Flexible loops rich in glycine and greasy side chains pose a double problem for a binder: it has to cover nonpolar surface without leaving backbone polar groups buried and unpaired. The site here is such a patch, on a DUF2846 domain-containing protein from Burkholderiaceae.

Target sequence: MIKMCRALLLAGGVALLASGCASGPQYKEMASSIPTLASDHGRIYFFRSGSMFGAGLQPEIKLNGQVVGKSKPGGFFYVDEPAGQYTVSTATETEKTVSFALDGGETKYVRTSVALGVLVGRVVPSLEDSGTAMTAISELKYAPADSQAAQSADSKLK

Starting minibinder, 63 residues: NEIIKILKKILSRLVRIQMELERMLKKTKKSDGEKRRIIKESIYRVVEMQNFVWVMLKEEKAQ

Co-folded model of the target and the binder:
């Protein structure tokens, strides 16, 4: 009886920890619903593996200083942006960045991953090639920004 | 805040443990792969404890 209660607490504890991870539809379930990219816009995917190392580190992802979402284990999302120059940033003990040009009709893929740091792990953004990225994303769940941040990004497109 | 002081102290001690494990790894022969693997695994587990303490600190400071 006590061993069964301990097992239930462990299962409950795991479920609570996982509540911070991505929980939306898998990419395969929603791929056909993703809008066609406008010819004067590019698309930027953000994604992160389901690894549990540093799973509590879920910093905001900023694009040119604007919050577009969070780095969630096992999650992905995307934004459509006009062609131009972009810097992605995430921060824990230090800010980490990656910069790139985005052309109309182009899709870029930004992986975030947890690296060792001095005080705490660092969430690091990096560009990934489309083949590797889409293989990873196909196993991930949609984790959009909260509705306020997502609305702000969409408004800027208009 | 007394909880923030405790958490900072814990974080400092974990960082020291990480540094000592990294020093041990540097002194371990590269040919000794199993010993190196165990030390690396220990470093990752210590850093994961630092990750949890960091999150607790941020939550406590936000109150």
């Amino acid at each position: 009886m006590i061993k069964m209660c301990r097992a239930l607490l462990l299962a409950g504890g795991v479920a609570l920890l996982a509540s911070g991870c991505a929980s939306g539809p898998q990419y395969k379930e929603m791929a056909s619903s993703i809008p066609t990219l406008a010819s004067d816009h590019g698309r930027i995917y953000f994604f992160r593996s389901g690894s549990m190392f540093g799973a509590g580190l879920q910093p905001e992802i900023k694009l040119n200083g604007q919050v577009v979402g969070k780095s969630k284990p096992g999650g992905f999302f995307y934004v459509d942006e006009p062609a131009g120059q972009y810097t992605v940033s995430t921060a824990t003990e230090t800010e980490k960045t990656v910069s790139f040009a985005l052309d109309g009709g182009e899709t870029k893929y930004v992986r975030t991953s947890v690296a060792l740091g001095v005080l705490v792990g660092r969430v690091v953004p990096s560009l990934e090639d489309s083949g590797t990225a889409m293989t990873a994303i196909s196993e991930l769940k949609y984790a959009p920004a909260d509705s306020q941040a997502a609305q702000s990004a969409d408004s800027k497109l208009k | 805040n007394e909880i923030i002081k405790i958490l900072k102290k814990i974080l400092s001690r974990l960082v020291r443990i990480q540094m000592e494990l990294e020093r041990m790894l540097k002194k371990t022969k590269k040919s000794d792969g199993e010993k190196r693997r165990i030390i690396k695994e220990s470093i990752y587990r210590v850093v994961e404890m630092q990750n949890f303490v960091w999150v607790m600190l941020k939550e406590e400071k936000a109150q």

The site comprises target Met52 to Leu57, Thr92, and Leu116 to Gly121, which the binder meets mainly with its second helix. All structures and shifts in binding are computed, and none has been checked by experiment. Each variant is made from, and compared with, the best design so far, called the template. Substitutions are always in the binder.

## Variant 1: position 47

Valine 47 to glutamine gives a large predicted loss. In the template, Val47 rests against target Phe53 and Leu116, while the variant has no reliably modelled complex. Trading a compact nonpolar group for a longer amide may disturb that fit in this sequence.

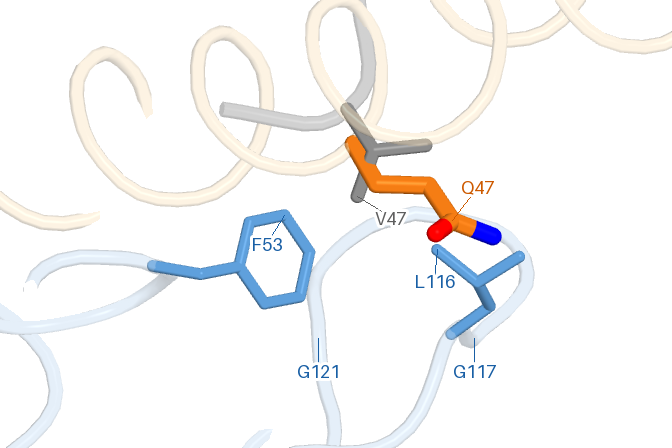
Valine 47 to glutamine, overlaid on the template's pose near target Phe53 and Leu116, with the old side chain gray, the new one orange and target residues blue. Each close-up shows one of several predicted models, with close polar atoms joined by dashes; a bond that most other predictions lack is treated as absent in the text.

## Variant 2: positions 16, 33 and 44

Arginine 16 to lysine, glycine 33 to serine and tyrosine 44 to phenylalanine are together computed to be strongly unfavorable, leaving the binder's placement uncertain. Only Tyr44 has steady target contacts, with Phe53 and Leu116. Phenylalanine keeps the ring and drops the hydroxyl, but its effect cannot be separated from the other changes.

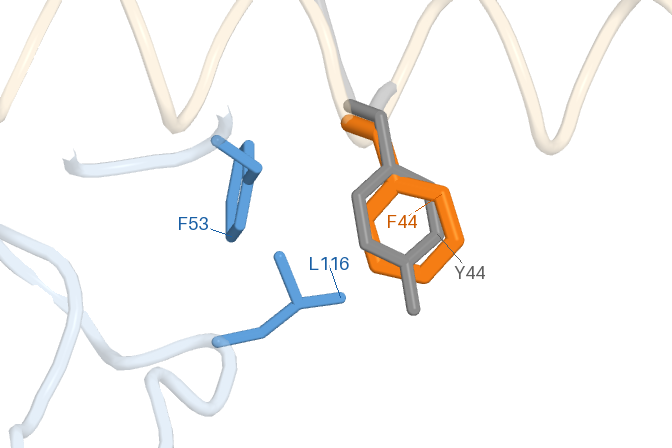
Tyrosine 44 to phenylalanine, overlaid on the template's pose beside target Phe53 and Leu116.

## Variant 3: position 18

Glutamine 18 to lysine leaves predicted affinity about the same. Gln18, on the first helix, hydrogen-bonds to the backbone of target Gly117, and lysine reaches the Val118 backbone as well. Binder Trp54 meanwhile loses contact with target Leu119, which may offset the added bond. The template is unchanged.

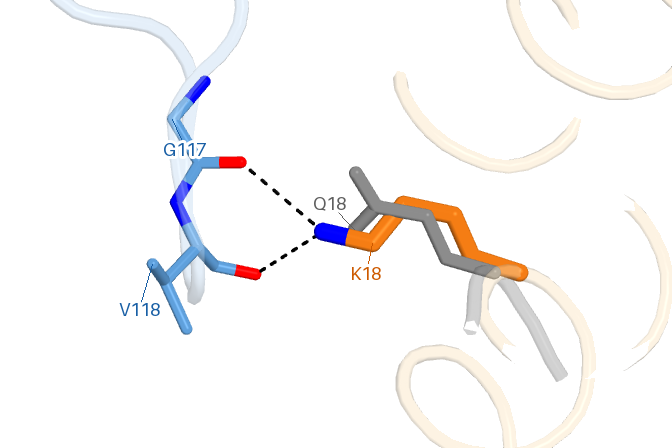
Glutamine 18 to lysine, with target Gly117 and Val118.

## Variant 4: positions 11, 51 and 55

With leucine 11 to isoleucine, asparagine 51 to aspartate and valine 55 to glutamate, predicted affinity is far lower. Leu11 only grazes target Leu119. Asn51 lies against target Leu57 and Val120 and hydrogen-bonds to the Gly121 backbone, while Val55 covers target Gly56. No dependable complex emerges. Placing carboxylates against uncharged loops is a plausible cause, though no substitution is isolated.

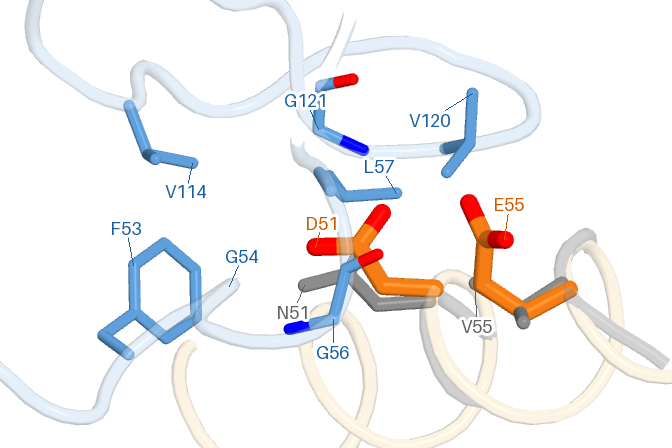
Asparagine 51 to aspartate and valine 55 to glutamate, overlaid on the template's pose near target Gly56, Leu57, Val120 and Gly121.

## Variant 5: position 50

Glutamine 50 to arginine brings a large predicted loss. Gln50 hydrogen-bonds to the backbone of target Val118 and Leu119, and the variant has no trustworthy binding position. Arginine is longer, charged and only a donor, so it probably cannot reproduce the amide's fit.

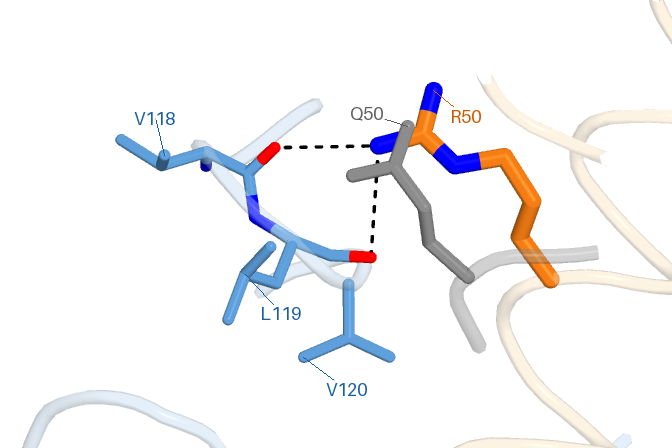
Glutamine 50 to arginine, with target Val118, Leu119 and Val120.

## Variant 6: position 41

Glutamate 41 to lysine produces a predicted gain. Neither side chain steadily touches the target, so contacts do not explain it. The charge reversal might act through the binder's own helix or through longer-range electrostatics. This variant becomes the template.

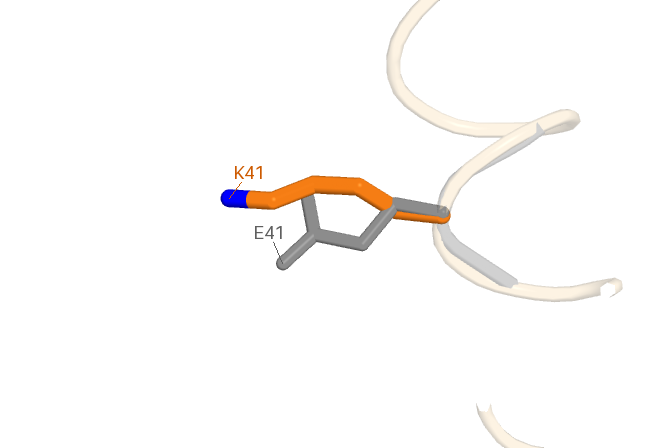
Glutamate 41 to lysine, with the old binder overlaid on the new pose and no target residue close enough to draw.

## Variant 7: position 47

Valine 47 to glutamine, now alongside Lys41, is computed to be strongly unfavorable. The valine's fit against target Phe53 and Leu116 again gives way to an unresolved complex, so Lys41 does not compensate.

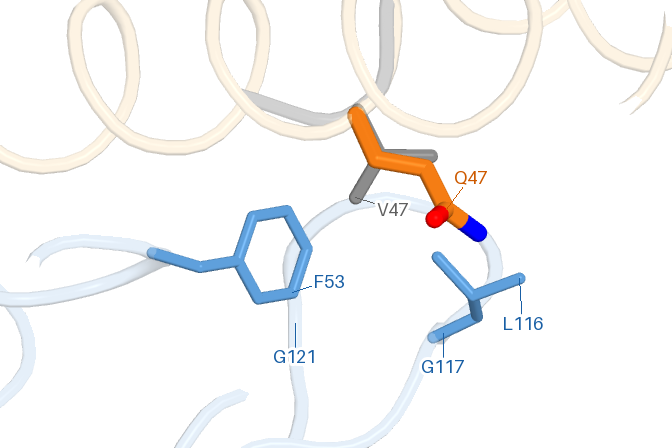
Valine 47 to glutamine, overlaid on the template's pose near target Phe53, Leu116, Gly117 and Gly121.

## Variant 8: position 55

Valine 55 to isoleucine lowers predicted affinity. The larger side chain keeps contact with target Gly56 and also reaches Leu57, while binder Phe52 loses touch with target Leu17, outside the main site. The extra bulk may nudge the helix, and more contact evidently need not mean a better fit.

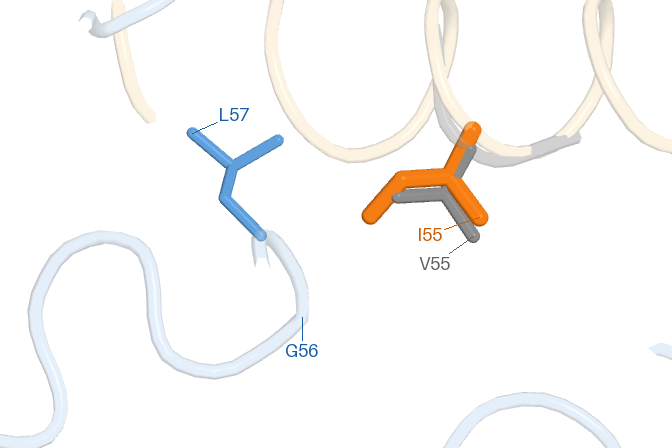
Valine 55 to isoleucine, with target Gly56 and Leu57.

## Variant 9: positions 47, 49 and 55

A large predicted loss follows from valine 47 to glutamine, methionine 49 to alanine and valine 55 to isoleucine. The valines' contacts with target Phe53, Leu116 and Gly56 cannot be followed into the poorly defined complex. Both valine substitutions are unfavorable alone on this template, so little is learned about Met49, which has no steady target contact.

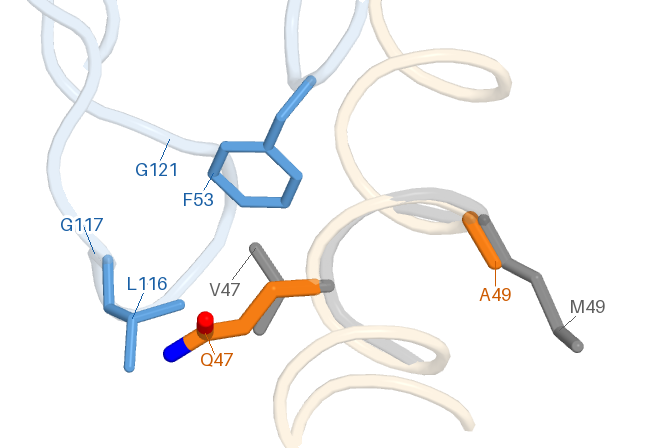
Valine 47 to glutamine and methionine 49 to alanine, overlaid on the template's pose near target Phe53 and Leu116.

## Variant 10: position 17

Isoleucine 17 to threonine is computed to be unfavorable. Neither residue keeps contact with the target, although binder Phe52 again parts from target Leu17. A smaller, polar side chain may support the helical fold less well, but the contacts give no direct explanation.

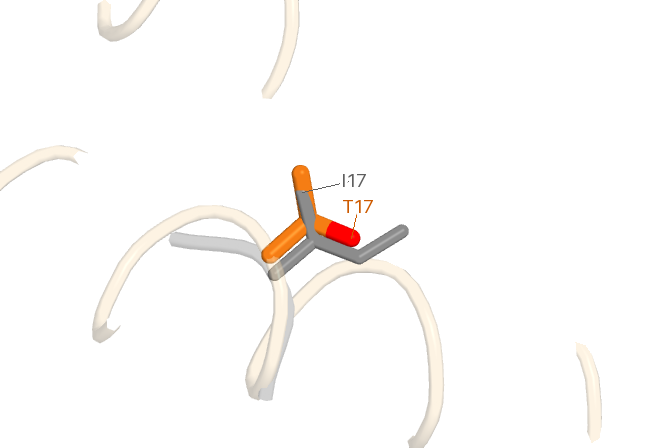
Isoleucine 17 to threonine, with no target residue close enough to draw.

## Variant 11: position 44

Tyrosine 44 to alanine sharply lowers predicted affinity, and the binder finds no settled position. A methyl group cannot cover target Phe53 and Leu116 as the ring does, which suggests that Tyr44 anchors this end of the interface.

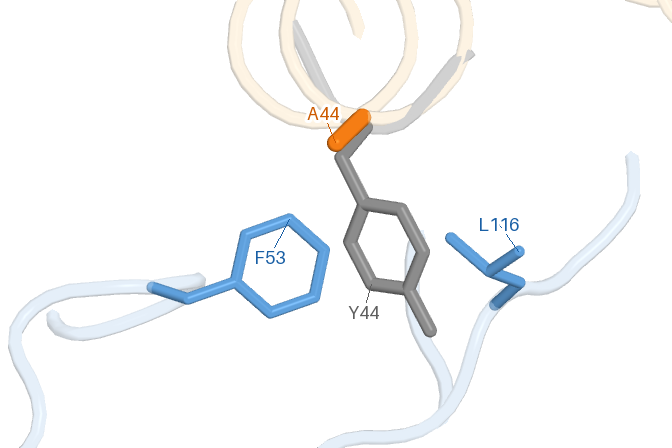
Tyrosine 44 to alanine, overlaid on the template's pose beside target Phe53 and Leu116.

## Variant 12: position 50

For glutamine 50 to isoleucine, the predicted loss is large and the complex uncertain. Isoleucine's side chain cannot hydrogen-bond to the backbone of target Val118 and Leu119. Together with the arginine result, this suggests that the position needs a neutral polar group of the right reach, despite its greasy neighbors.

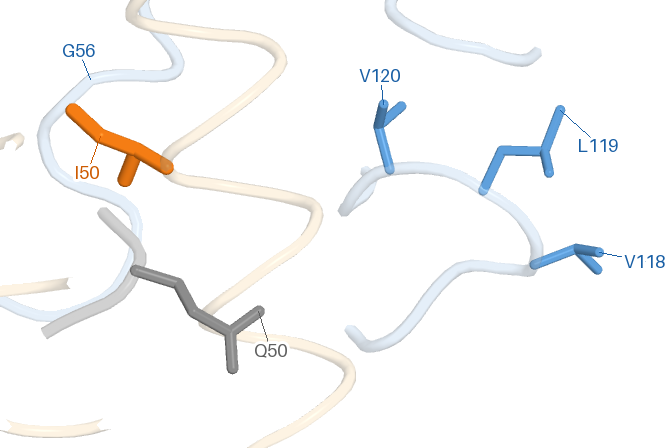
Glutamine 50 to isoleucine, with target Gly56, Val118, Leu119 and Val120.

## Variant 13: positions 47, 55 and 59

Combining valine 47 to glutamine, valine 55 to isoleucine and glutamate 59 to alanine makes predicted affinity far lower. Glu59 only brushes target Leu16, whereas the valines sit against Phe53, Leu116 and Gly56. No reliable arrangement is found, and the valine substitutions could account for that without any effect from Ala59.

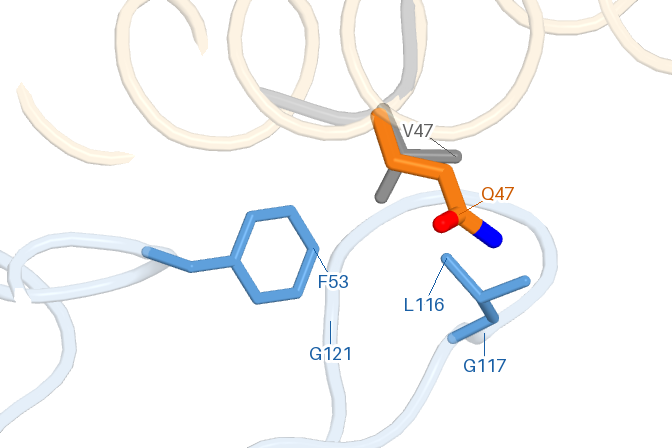
Valine 47 to glutamine, overlaid on the template's pose near target Phe53 and Leu116.

## Variant 14: position 48

Glutamate 48 to lysine is computed to be highly unfavorable. Glu48 lies along target Phe53 and hydrogen-bonds to the Gly54 backbone, presumably accepting from its NH. Lysine cannot fill that role, which may be why its complex is ill defined.

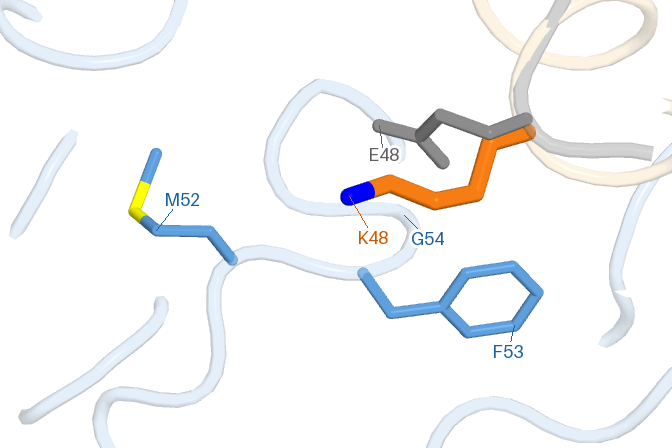
Glutamate 48 to lysine, overlaid on the template's pose near target Met52, Phe53 and Gly54.

## Variant 15: positions 18, 38 and 47

Glutamine 18 to lysine, isoleucine 38 to arginine and valine 47 to glutamine together give a large predicted gain. Gln47 keeps the valine's contacts with target Phe53 and Leu116 and adds a hydrogen bond to the Gly117 backbone. Lys18 bonds to the backbone of target Gly117 and Val118, where glutamine reached only Gly117. Position 38 has no steady target contact before or after. Binder Phe52 loses target Leu17 here too, so that contact seems dispensable.

Alone, Lys18 is neutral in the starting design and Gln47 is strongly unfavorable, while Arg38 is untested. Lys18 and Gln47 may cooperate in holding the same loop, or Arg38 may help indirectly. The credit belongs to the combination, which becomes the template.

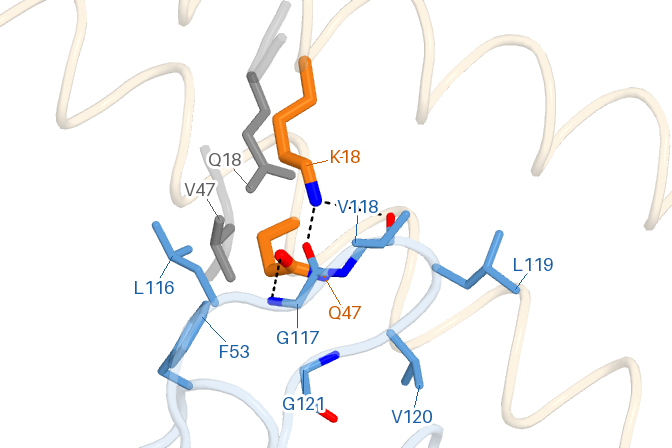
Valine 47 to glutamine and glutamine 18 to lysine, with target Phe53 and the loop from Leu116 to Gly121.

## Variant 16: position 61

Lysine 61 to glutamate makes no appreciable difference to predicted affinity. Neither residue, near the binder's C-terminus, steadily meets the target, consistent with a position that tolerates either charge. The template stays as it is.

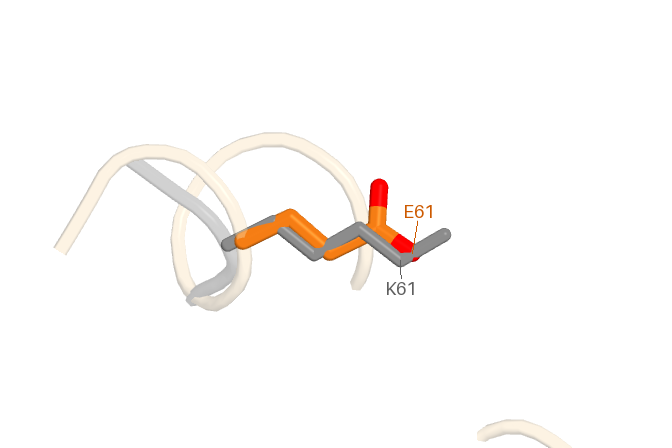
Lysine 61 to glutamate, with the old binder overlaid on the new pose and no target residue close enough to draw.

## What the predictions favor

The best design is variant 15, carrying Lys18, Arg38, Lys41 and Gln47. Its interface is confidently modelled, and its predicted affinity is far higher than that of the starting design.

Final sequence: NEIIKILKKILSRLVRIKMELERMLKKTKKSDGEKRRRIKKSIYRVQEMQNFVWVMLKEEKAQ

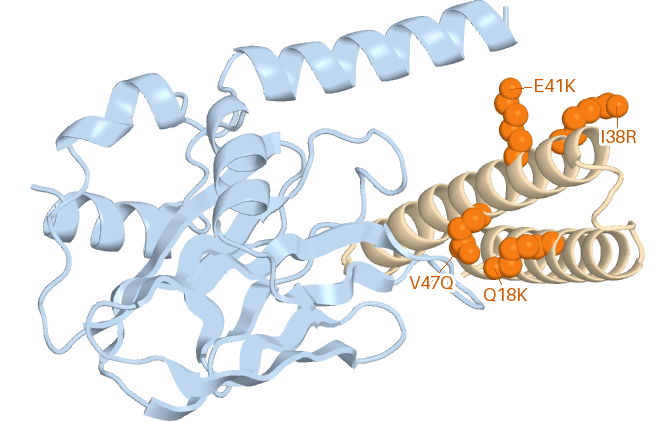
The final complex, with the target pale blue, the binder pale orange and side chains that differ from the start as orange spheres.

The predictions favor a binder that covers the loops' nonpolar side chains while pairing with their backbone. For cover, they favor a large ring at binder position 44, over target Phe53 and Leu116, and a compact valine at 55, over Gly56. Binder Val15 against target Leu119, Ile43 against Leu116, and Trp54 against Leu57, Thr92 and Val120 complete this surface, though none is varied.

For backbone pairing, they favor an acceptor such as binder Glu48 at target Gly54 and a neutral amide, Gln50, at Val118 and Leu119. Binder Asn51 bonds to target Gly121 but is changed only within a group. Gln47 and Lys18 converge on target Gly117 and are computed to be favorable only as a set with Arg38. Away from the interface, lysine is preferred to glutamate at 41, and isoleucine to threonine at 17.

The changes predicted to be worth avoiding are cutting Tyr44 back to alanine, reversing the charge at 48, making position 50 basic or nonpolar, enlarging Val55, and introducing Gln47 without its partners. Acidic residues at 51 and 55 are also suspect.